The starting design is a 125-residue nanobody, modelled with its CDR2 and CDR3 loops against a largely helical face of a putative nucleotidyltransferase from Bacteroidota.

Target sequence: MEIINIHTKTLERLCQKYSVKRMYVFGSVTTPLFTQESDLDFLIDFDDKLDFATYANNFFLLQEELSNLFHRKIDLITEKSLRNPYLIESINASKKMIYGSE

Starting nanobody: QVQLQESGGGLVQAGGSLRLSCAASGRTSSLVAYGWFRQAPGKEREFVAAIVVKIDLTKYVDSVKGRFTISRDNSKNTVYLEMNSLKPEDTAVYYCGAIRKFSSDYENDGKYDYWGQGTQVTVSS

Predicted structure:
């Protein structure tokens, strides 16, 4: 979690820029097993009123900016794309909100 | 570097169903979105549906909403168009296109980098 906390202001700015309503981290970054080689896993939900094109553009631009910020592989997932109940359960068990509110 | 192959077209009576497949091969990891287009004789190719594959975000032309469903199987690099409640007006050659870089002008067939050969769908009255 330290790598996330260092960048709190930048992450807030990115969420505002790309109309992200909520952002979580999950997986290894939330555990003592996190290393310099570990991926960063983000779960997001965009503003409900984005049209198709804006939603898609913002997703790809945000993914690129997160990769540039952290200099490592970024796994960016939207809440609306989750279908697999086992993946949902795993994410919910470890996720921590870093931007936004319920 | 990407090849697209459509399949699943054919002759069906009005009210029937077909499922089209678009199999992608080659350097498919660069692709971010797929679109289905169709062209009736004497008409320009028109947008039908699109999917942004990583986030399963979909869009449909109004005339097919509720009847057609675009979906994907990432394990097979295949995009589908499930067509239900078919009408004679749906008769066309259906084309699958793919994009390396998403564009807000995704309904414009000029924005697509790769195309298949098309598959004929004929809906009889």
């Amino acid at each position: 979690m330290e790598i996330i906390n260092i960048h709190t202001k930048t992450l807030e700015r990115l969420c505002q820029k790309y109309s992200v309503k909520r952002m979580y981290v999950f997986g290894s970054v939330t555990t003592p097993l996190f290393t310099q080689e570990s991926d960063l896993d983000f779960l997001i939900d965009f503003d409900d009123k984005l049209d198709f094109a804006t939603y898609a553009n913002n997703f790809f631009l945000l993914q690129e900016e997160l990769s540039n910020l952290f200099h490592r592989k970024i796994d960016l997932i939207t809440e609306k794309s989750l279908r697999n109940p086992y993946l949902i359960e795993s994410i919910n068990a470890s996720k921590k909100m870093i931007y936004g509110s319920e | 570097q990407v090849q697209l192959q459509e399949s699943g077209g054919g002759l069906v009576q009005a009210g029937g169903s077909l499922r089209l497949s678009c199999a992608a091969s080659g350097r498919t990891s660069s692709l971010v979105a797929y679109g289905w287009f169709r062209q009736a004789p004497g008409k320009e190719r028109e947008f039908v549906a699109a999917i942004v594959v990583k986030i399963d975000l979909t869009k449909y032309v109004d005339s097919v909403k509720g009847r057609f469903t675009i979906s994907r199987d990432n394990s097979k690099n295949t995009v589908y168009l499930e067509m239900n409640s078919l009408k004679p007006e749906d008769t066309a050659v259906y084309y699958c296109g793919a994009i390396r870089k998403f564009s807000s002008d995704y309904e414009n067939d000029g924005k697509y980098d790769y195309w298949g050969q098309g598959t004929q769908v004929t809906v009889s009255s």

Numbering runs sequentially along each chain, without an antibody scheme. In CDR2, the binder's V52, K54, I55, L57 and K59 cover a hydrophobic patch formed by target F52, Y55, A56, F59 and F60. Binder I55 also reaches target T78, and binder K54 hydrogen-bonds to target Q63. From CDR3, F102 lies across target F52, A53, A56, N57 and F60, while Y106 meets target F52. CDR1 contributes V32, against target F60.

All structures and binding effects here are computed estimates that only experiments could confirm. Substitutions are always in the binder, and each variant is built on and compared with the template, the best design up to that point.

Carrying S30E, the binder forms a predicted interaction with the target that about matches the template's. Neither serine nor glutamate makes a lasting contact from this CDR1 position, so the added charge appears to have no partner. The substitution is not kept.

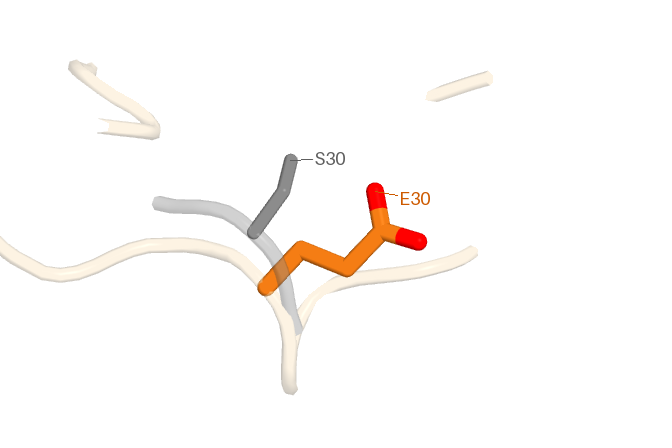
Close-up of S30E, with the old side chain in gray and the new in orange; target residues, blue in these close-ups, are too distant to be drawn here. These views use one predicted model apiece and draw its polar contacts as dashes; the discussion ignores those that don't recur across predictions.

The K54Y/I55Q/F102L variant, set against the template, is predicted to be a far weaker binder. It cannot be placed reliably on the target, so its contacts are unknown. It replaces the lysine that bonds to target Q63, puts a polar amide where isoleucine meets target Y55 and F59, and removes a broadly engaged CDR3 ring. Any of these could contribute, and the set is dropped.

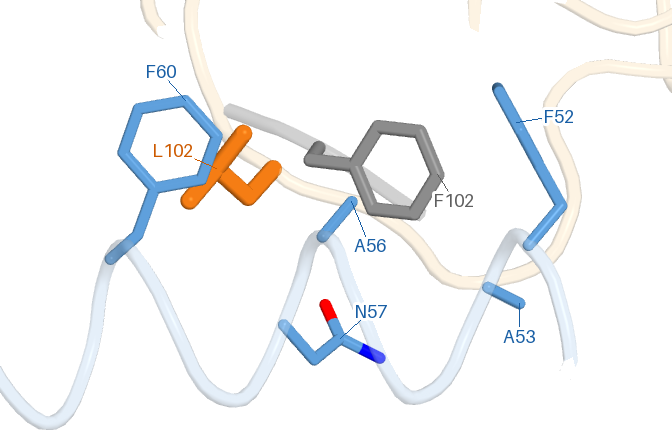
F102L, with the variant laid onto the earlier design's pose, beside target F52, A53, A56, N57 and F60.

With R100K, the binder's modelled hold on the target is essentially unchanged. This CDR3 swap preserves the positive charge, and neither side chain engages the target consistently. The template keeps arginine.

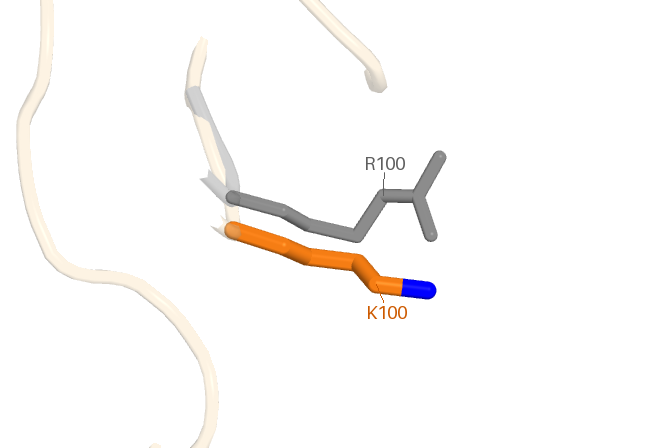
R100K, with no target residue near enough to draw.

Carrying D56E, the binder is predicted to interact more weakly than the template does. The CDR2 aspartate only grazes target S81, whereas the longer glutamate forms a salt bridge with target R83. However, binder L57 loses target A56, which binder V52 now touches. The loop may shift in a way that costs more than the ion pair returns, and aspartate stays.

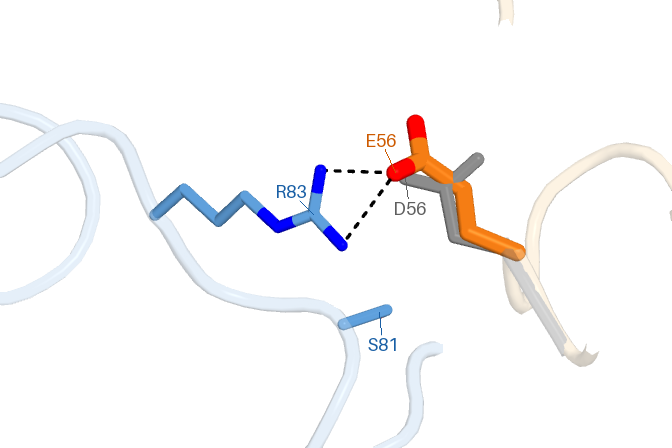
D56E with target S81 and R83.

The A33L variant is computed to bind about as well as the template. Leucine reaches from CDR1 to target F52, which alanine does not, but binder K54 comes away from target F59. The gain and loss may cancel, and the substitution is set aside.

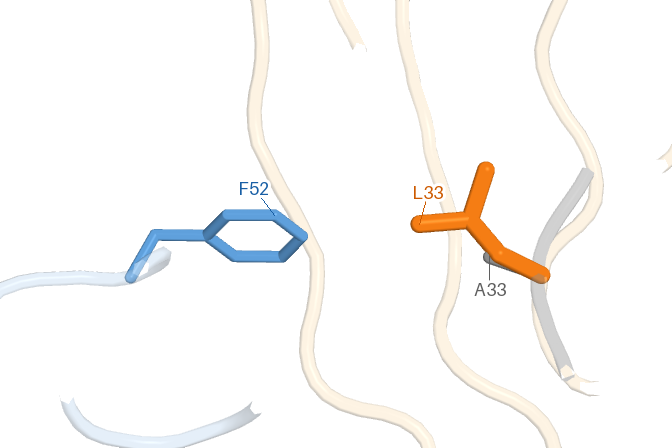
A33L with target F52.

With I99M, the predicted hold on the target tightens. Neither residue has a steady target contact from this position at the base of CDR3, but a salt bridge appears between binder D56 and target R83. The unbranched methionine may let the loops settle differently, though the contacts do not show how. This variant becomes the template.

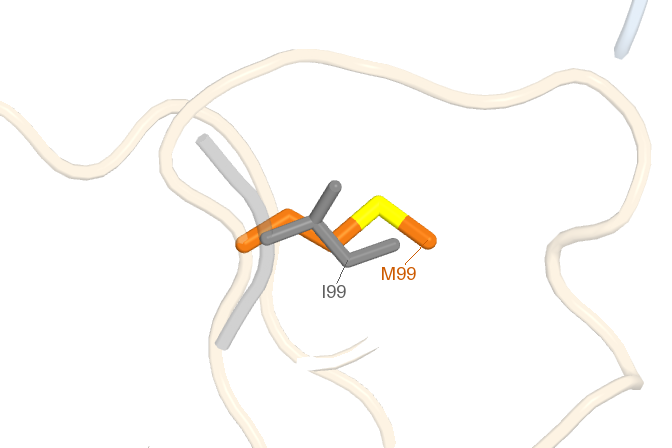
I99M, with no target residue within drawing range.

Carrying V32M, the binder forms a weaker modelled interaction than the template. Both residues rest against target F60, but with methionine the salt bridge to target R83 disappears, and target A56 again trades binder L57 for binder V52. A longer side chain in CDR1 plausibly nudges CDR2 out of position. Valine is retained.

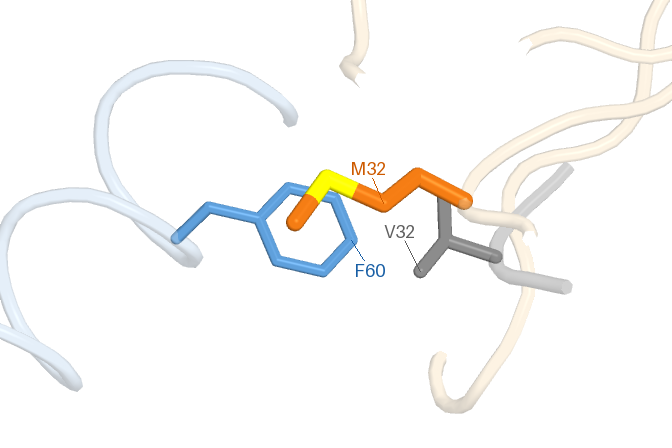
V32M with target F60.

The L57F/K59E/Y106H variant is expected to bind far more weakly than the template, and no dependable bound arrangement emerges for it. In the template, all three residues touch target F52, with L57 also meeting target Y55 and A56, and Y106 meeting target A53. Changing bulk, charge and polarity together around one ring may disrupt the fit, but the effects cannot be separated. None is kept.

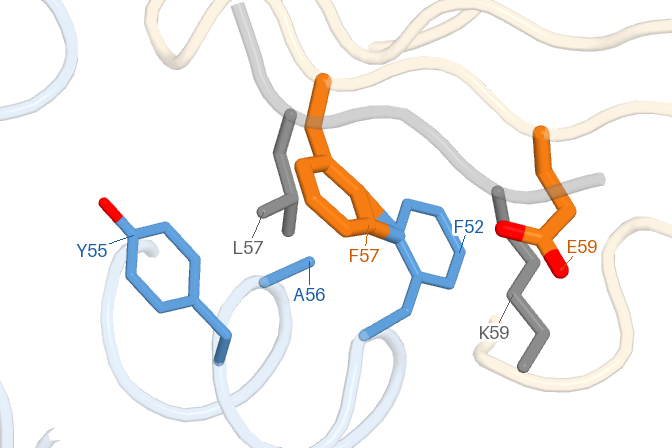
L57F and K59E with target F52, Y55 and A56.

With D56W/K59R/Y106H, the computed hold loosens. Tryptophan cannot form the salt bridge to target R83 and merely brushes target S81. Arginine maintains the lysine's contact with target F52, while histidine keeps target F52 but loses target A53. The missing ion pair and the smaller ring are both plausible causes, and the template stands.

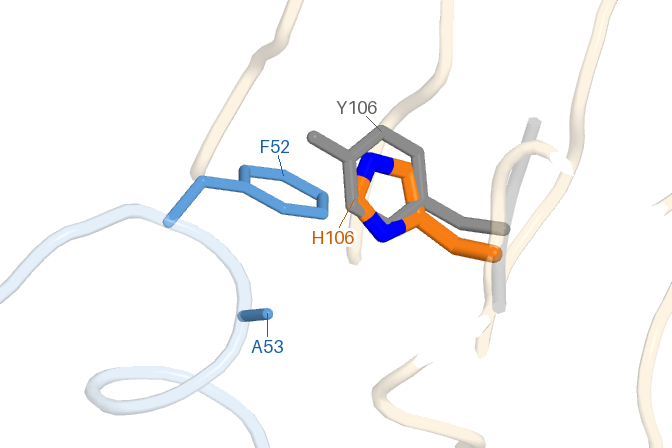
Y106H with target F52 and A53.

Carrying Y106L alone, the binder has a far weaker predicted interaction than the template. Leucine still touches target F52 but no longer target A53. Binder V52 and K59 also lose target F52, and binder L57 loses target A56. A new backbone hydrogen bond from binder K54 to target S81 and a contact between binder I55 and target A56 do not compensate. The tyrosine, which stays, seems to help seat its neighbours around target F52.

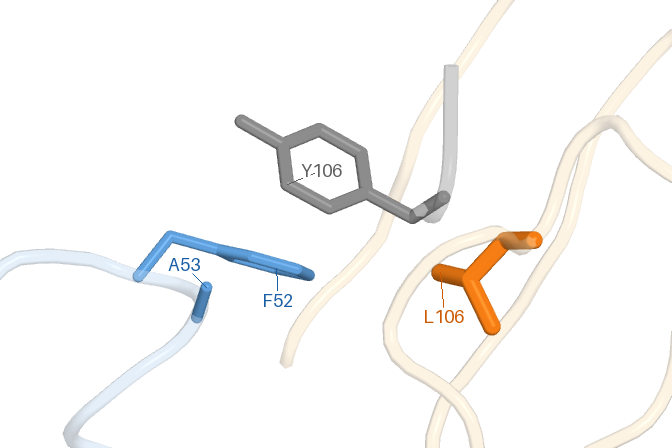
Y106L with target F52 and A53.

The K54Y variant is modelled as a much weaker binder than the template. In this template the lysine only skims target S81, as does the tyrosine, so direct contacts explain little. Elsewhere, the salt bridge to target R83 is lost and binder V52 gains target A56. A bulky, rigid ring may displace CDR2 where a flexible lysine fits, and the substitution is discarded.

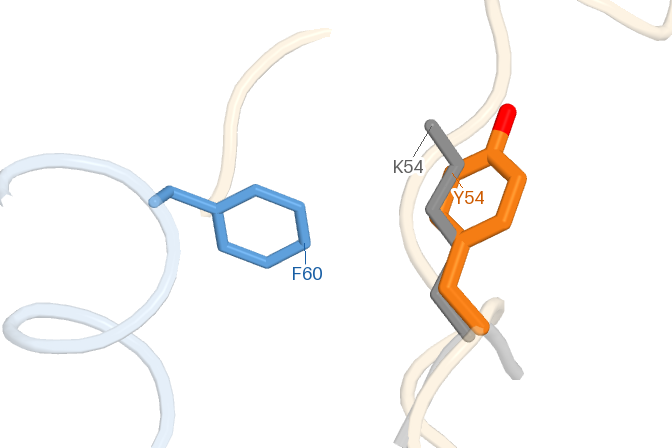
K54Y with target F60.

With S104M, the binder's hold is predicted to tighten. The CDR3 serine scarcely reaches target A53 and N57, whereas methionine lies against both and adds target T54. The hydrogen bond from binder K54 to target Q63 also returns. A longer, pliable, nonpolar side chain probably covers helix surface that serine leaves open. The template now carries I99M/S104M.

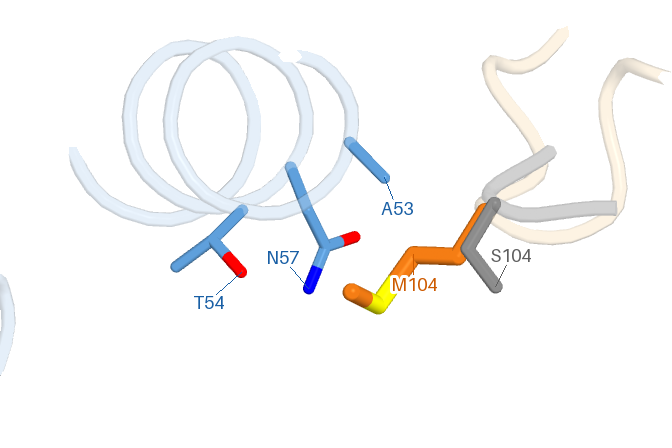
S104M with target A53, T54 and N57.

Carrying R100K on this new background, the binder roughly matches the template in predicted strength. Once again neither residue has a persistent target contact, and arginine remains.

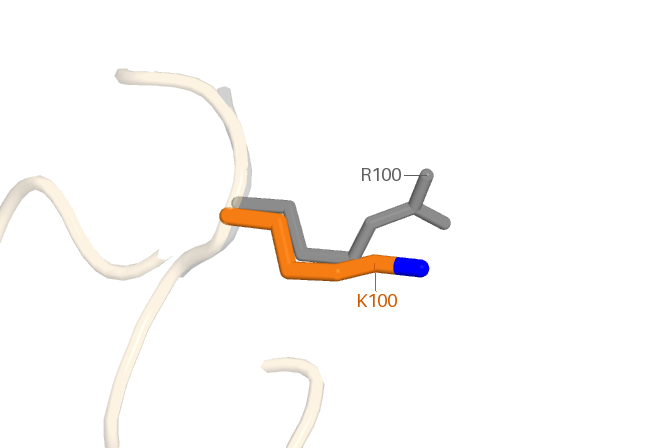
R100K in the I99M/S104M background, with no target residue close enough to show.

The F102V variant is predicted to bind far more weakly than the template and has no trustworthy placement on the target. Phenylalanine spans the helix from target F52 to F60, covering the small target A53 and A56 along the way. A short, branched valine is unlikely to fill that space. The ring is kept, and its loss may also help explain the earlier variant containing F102L.

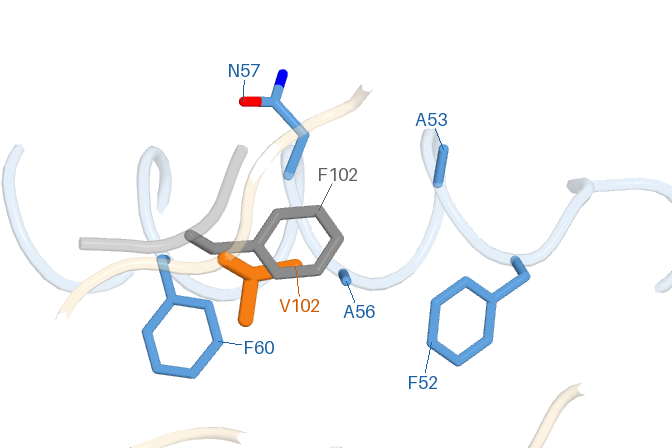
F102V with target F52, A53, A56, N57 and F60.

With I55T, the modelled hold loosens sharply. Threonine still touches target Y55 and F59, but it is smaller and brings a hydroxyl to an aromatic surface. Binder K54 loses its hydrogen bond to target Q63, and binder V52 gains target A56. This site appears to need nonpolar bulk as well as contact, so isoleucine stays.

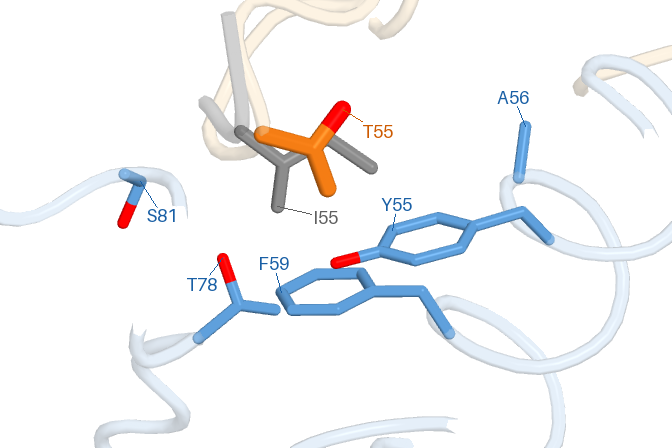
I55T with target Y55, A56, F59, T78 and S81.

Carrying T58S, the binder forms a computed interaction comparable to the template's. Either CDR2 residue makes only glancing contact with target F52, so the lost methyl group seems to matter little. Binder I55 picks up target A56 without evident benefit, and the substitution is not adopted.

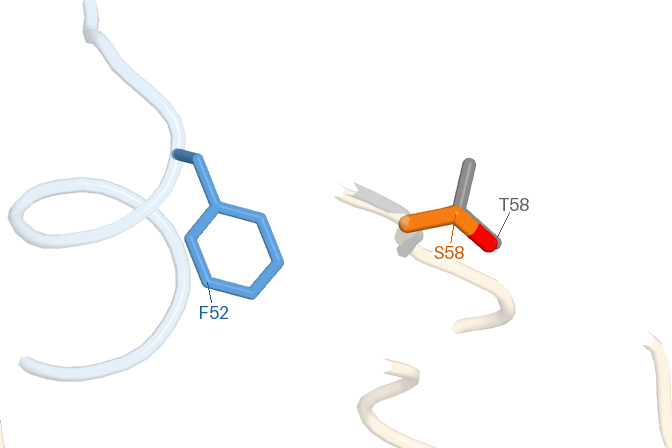
T58S with target F52.

The S30E/V53P/K101R variant, set against the template, is a stronger predicted binder. Positions 30 and 53 have no steady target contact before or after, and the CDR3 arginine just reaches target E64, which the lysine does not. CDR2 engages more widely: binder A50 gains target F52, binder I55 gains target A56, and binder D56 settles against target S81, although the hydrogen bond to target Q63 goes. Proline may stiffen the loop, and arginine may benefit from the nearby acid, but neither is tested alone, and S30E by itself made little difference earlier. All three enter the template.

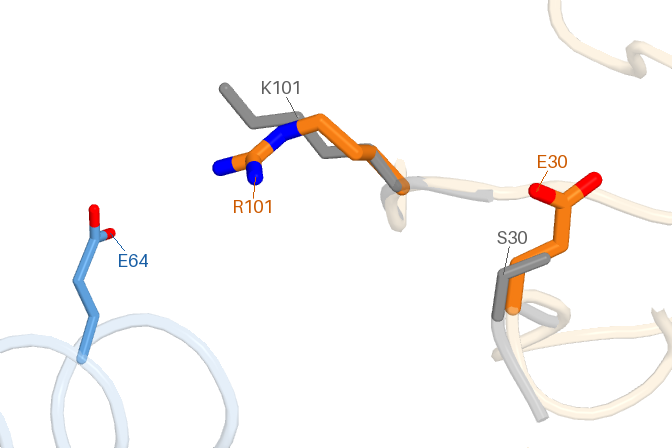
K101R and S30E, with target E64.

With V32I/P53V/M104W, the predicted hold loosens greatly. Isoleucine keeps the contact with target F60, and tryptophan meets target A53, T54 and N57 as methionine does. However, binder A50 loses target F52 and binder I55 loses target A56 and T78, while binder K54 regains its bond to target Q63. Either larger side chain could push the binder off its seat, or removing proline could relax CDR2. The causes cannot be told apart, and the template is retained.

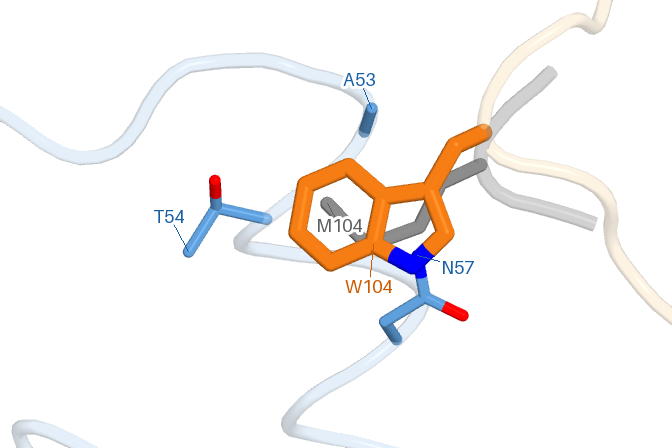
M104W with target A53, T54 and N57.

The best design overall carries S30E/V53P/I99M/K101R/S104M. It is predicted to bind far more strongly than the starting nanobody, with a confidently modelled interface.

Final nanobody: QVQLQESGGGLVQAGGSLRLSCAASGRTSELVAYGWFRQAPGKEREFVAAIVPKIDLTKYVDSVKGRFTISRDNSKNTVYLEMNSLKPEDTAVYYCGAMRRFSMDYENDGKYDYWGQGTQVTVSS

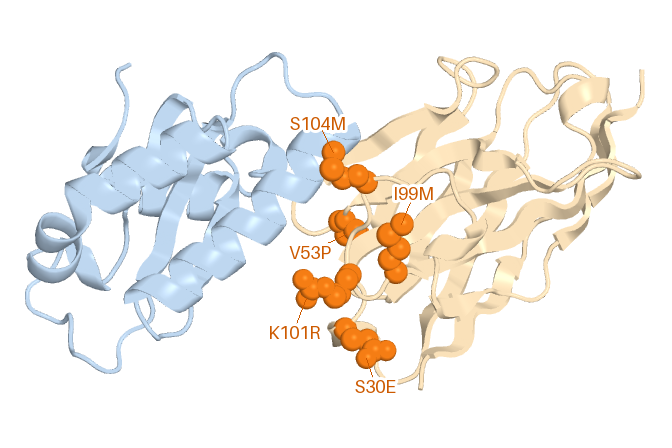
The whole final complex, with the target in pale blue, the binder in pale orange and side chains that differ from the start as orange spheres.

On this target, the predictions favor close nonpolar coverage of the helical face from F52 to F60. They favor aromatic rings at binder 102, lying along the helix, and binder 106, against target F52 and A53. Binder 55 suits a hydrophobic isoleucine against target Y55 and F59, binder 32 a compact valine against target F60, and binder 104 a flexible methionine over target A53, T54 and N57. Binder A50, V52, L57 and K59 complete the enclosure of target F52, though none is varied alone.

At the rim, the predictions favor lysine over tyrosine at binder 54, and aspartate at binder 56, which pairs with target R83 in the best design. Polar contacts alone are a poor guide, since both that salt bridge and the hydrogen bond to target Q63 also occur in weaker variants. Residues with little or no direct contact can matter too: the models prefer methionine at binder 99, and proline at 53 and arginine at 101 as part of a group. The changes to avoid, by these predictions, are small aliphatic replacements for the rings at 102 and 106, a smaller polar residue at 55, and extra length or bulk at 32, 54 and 56.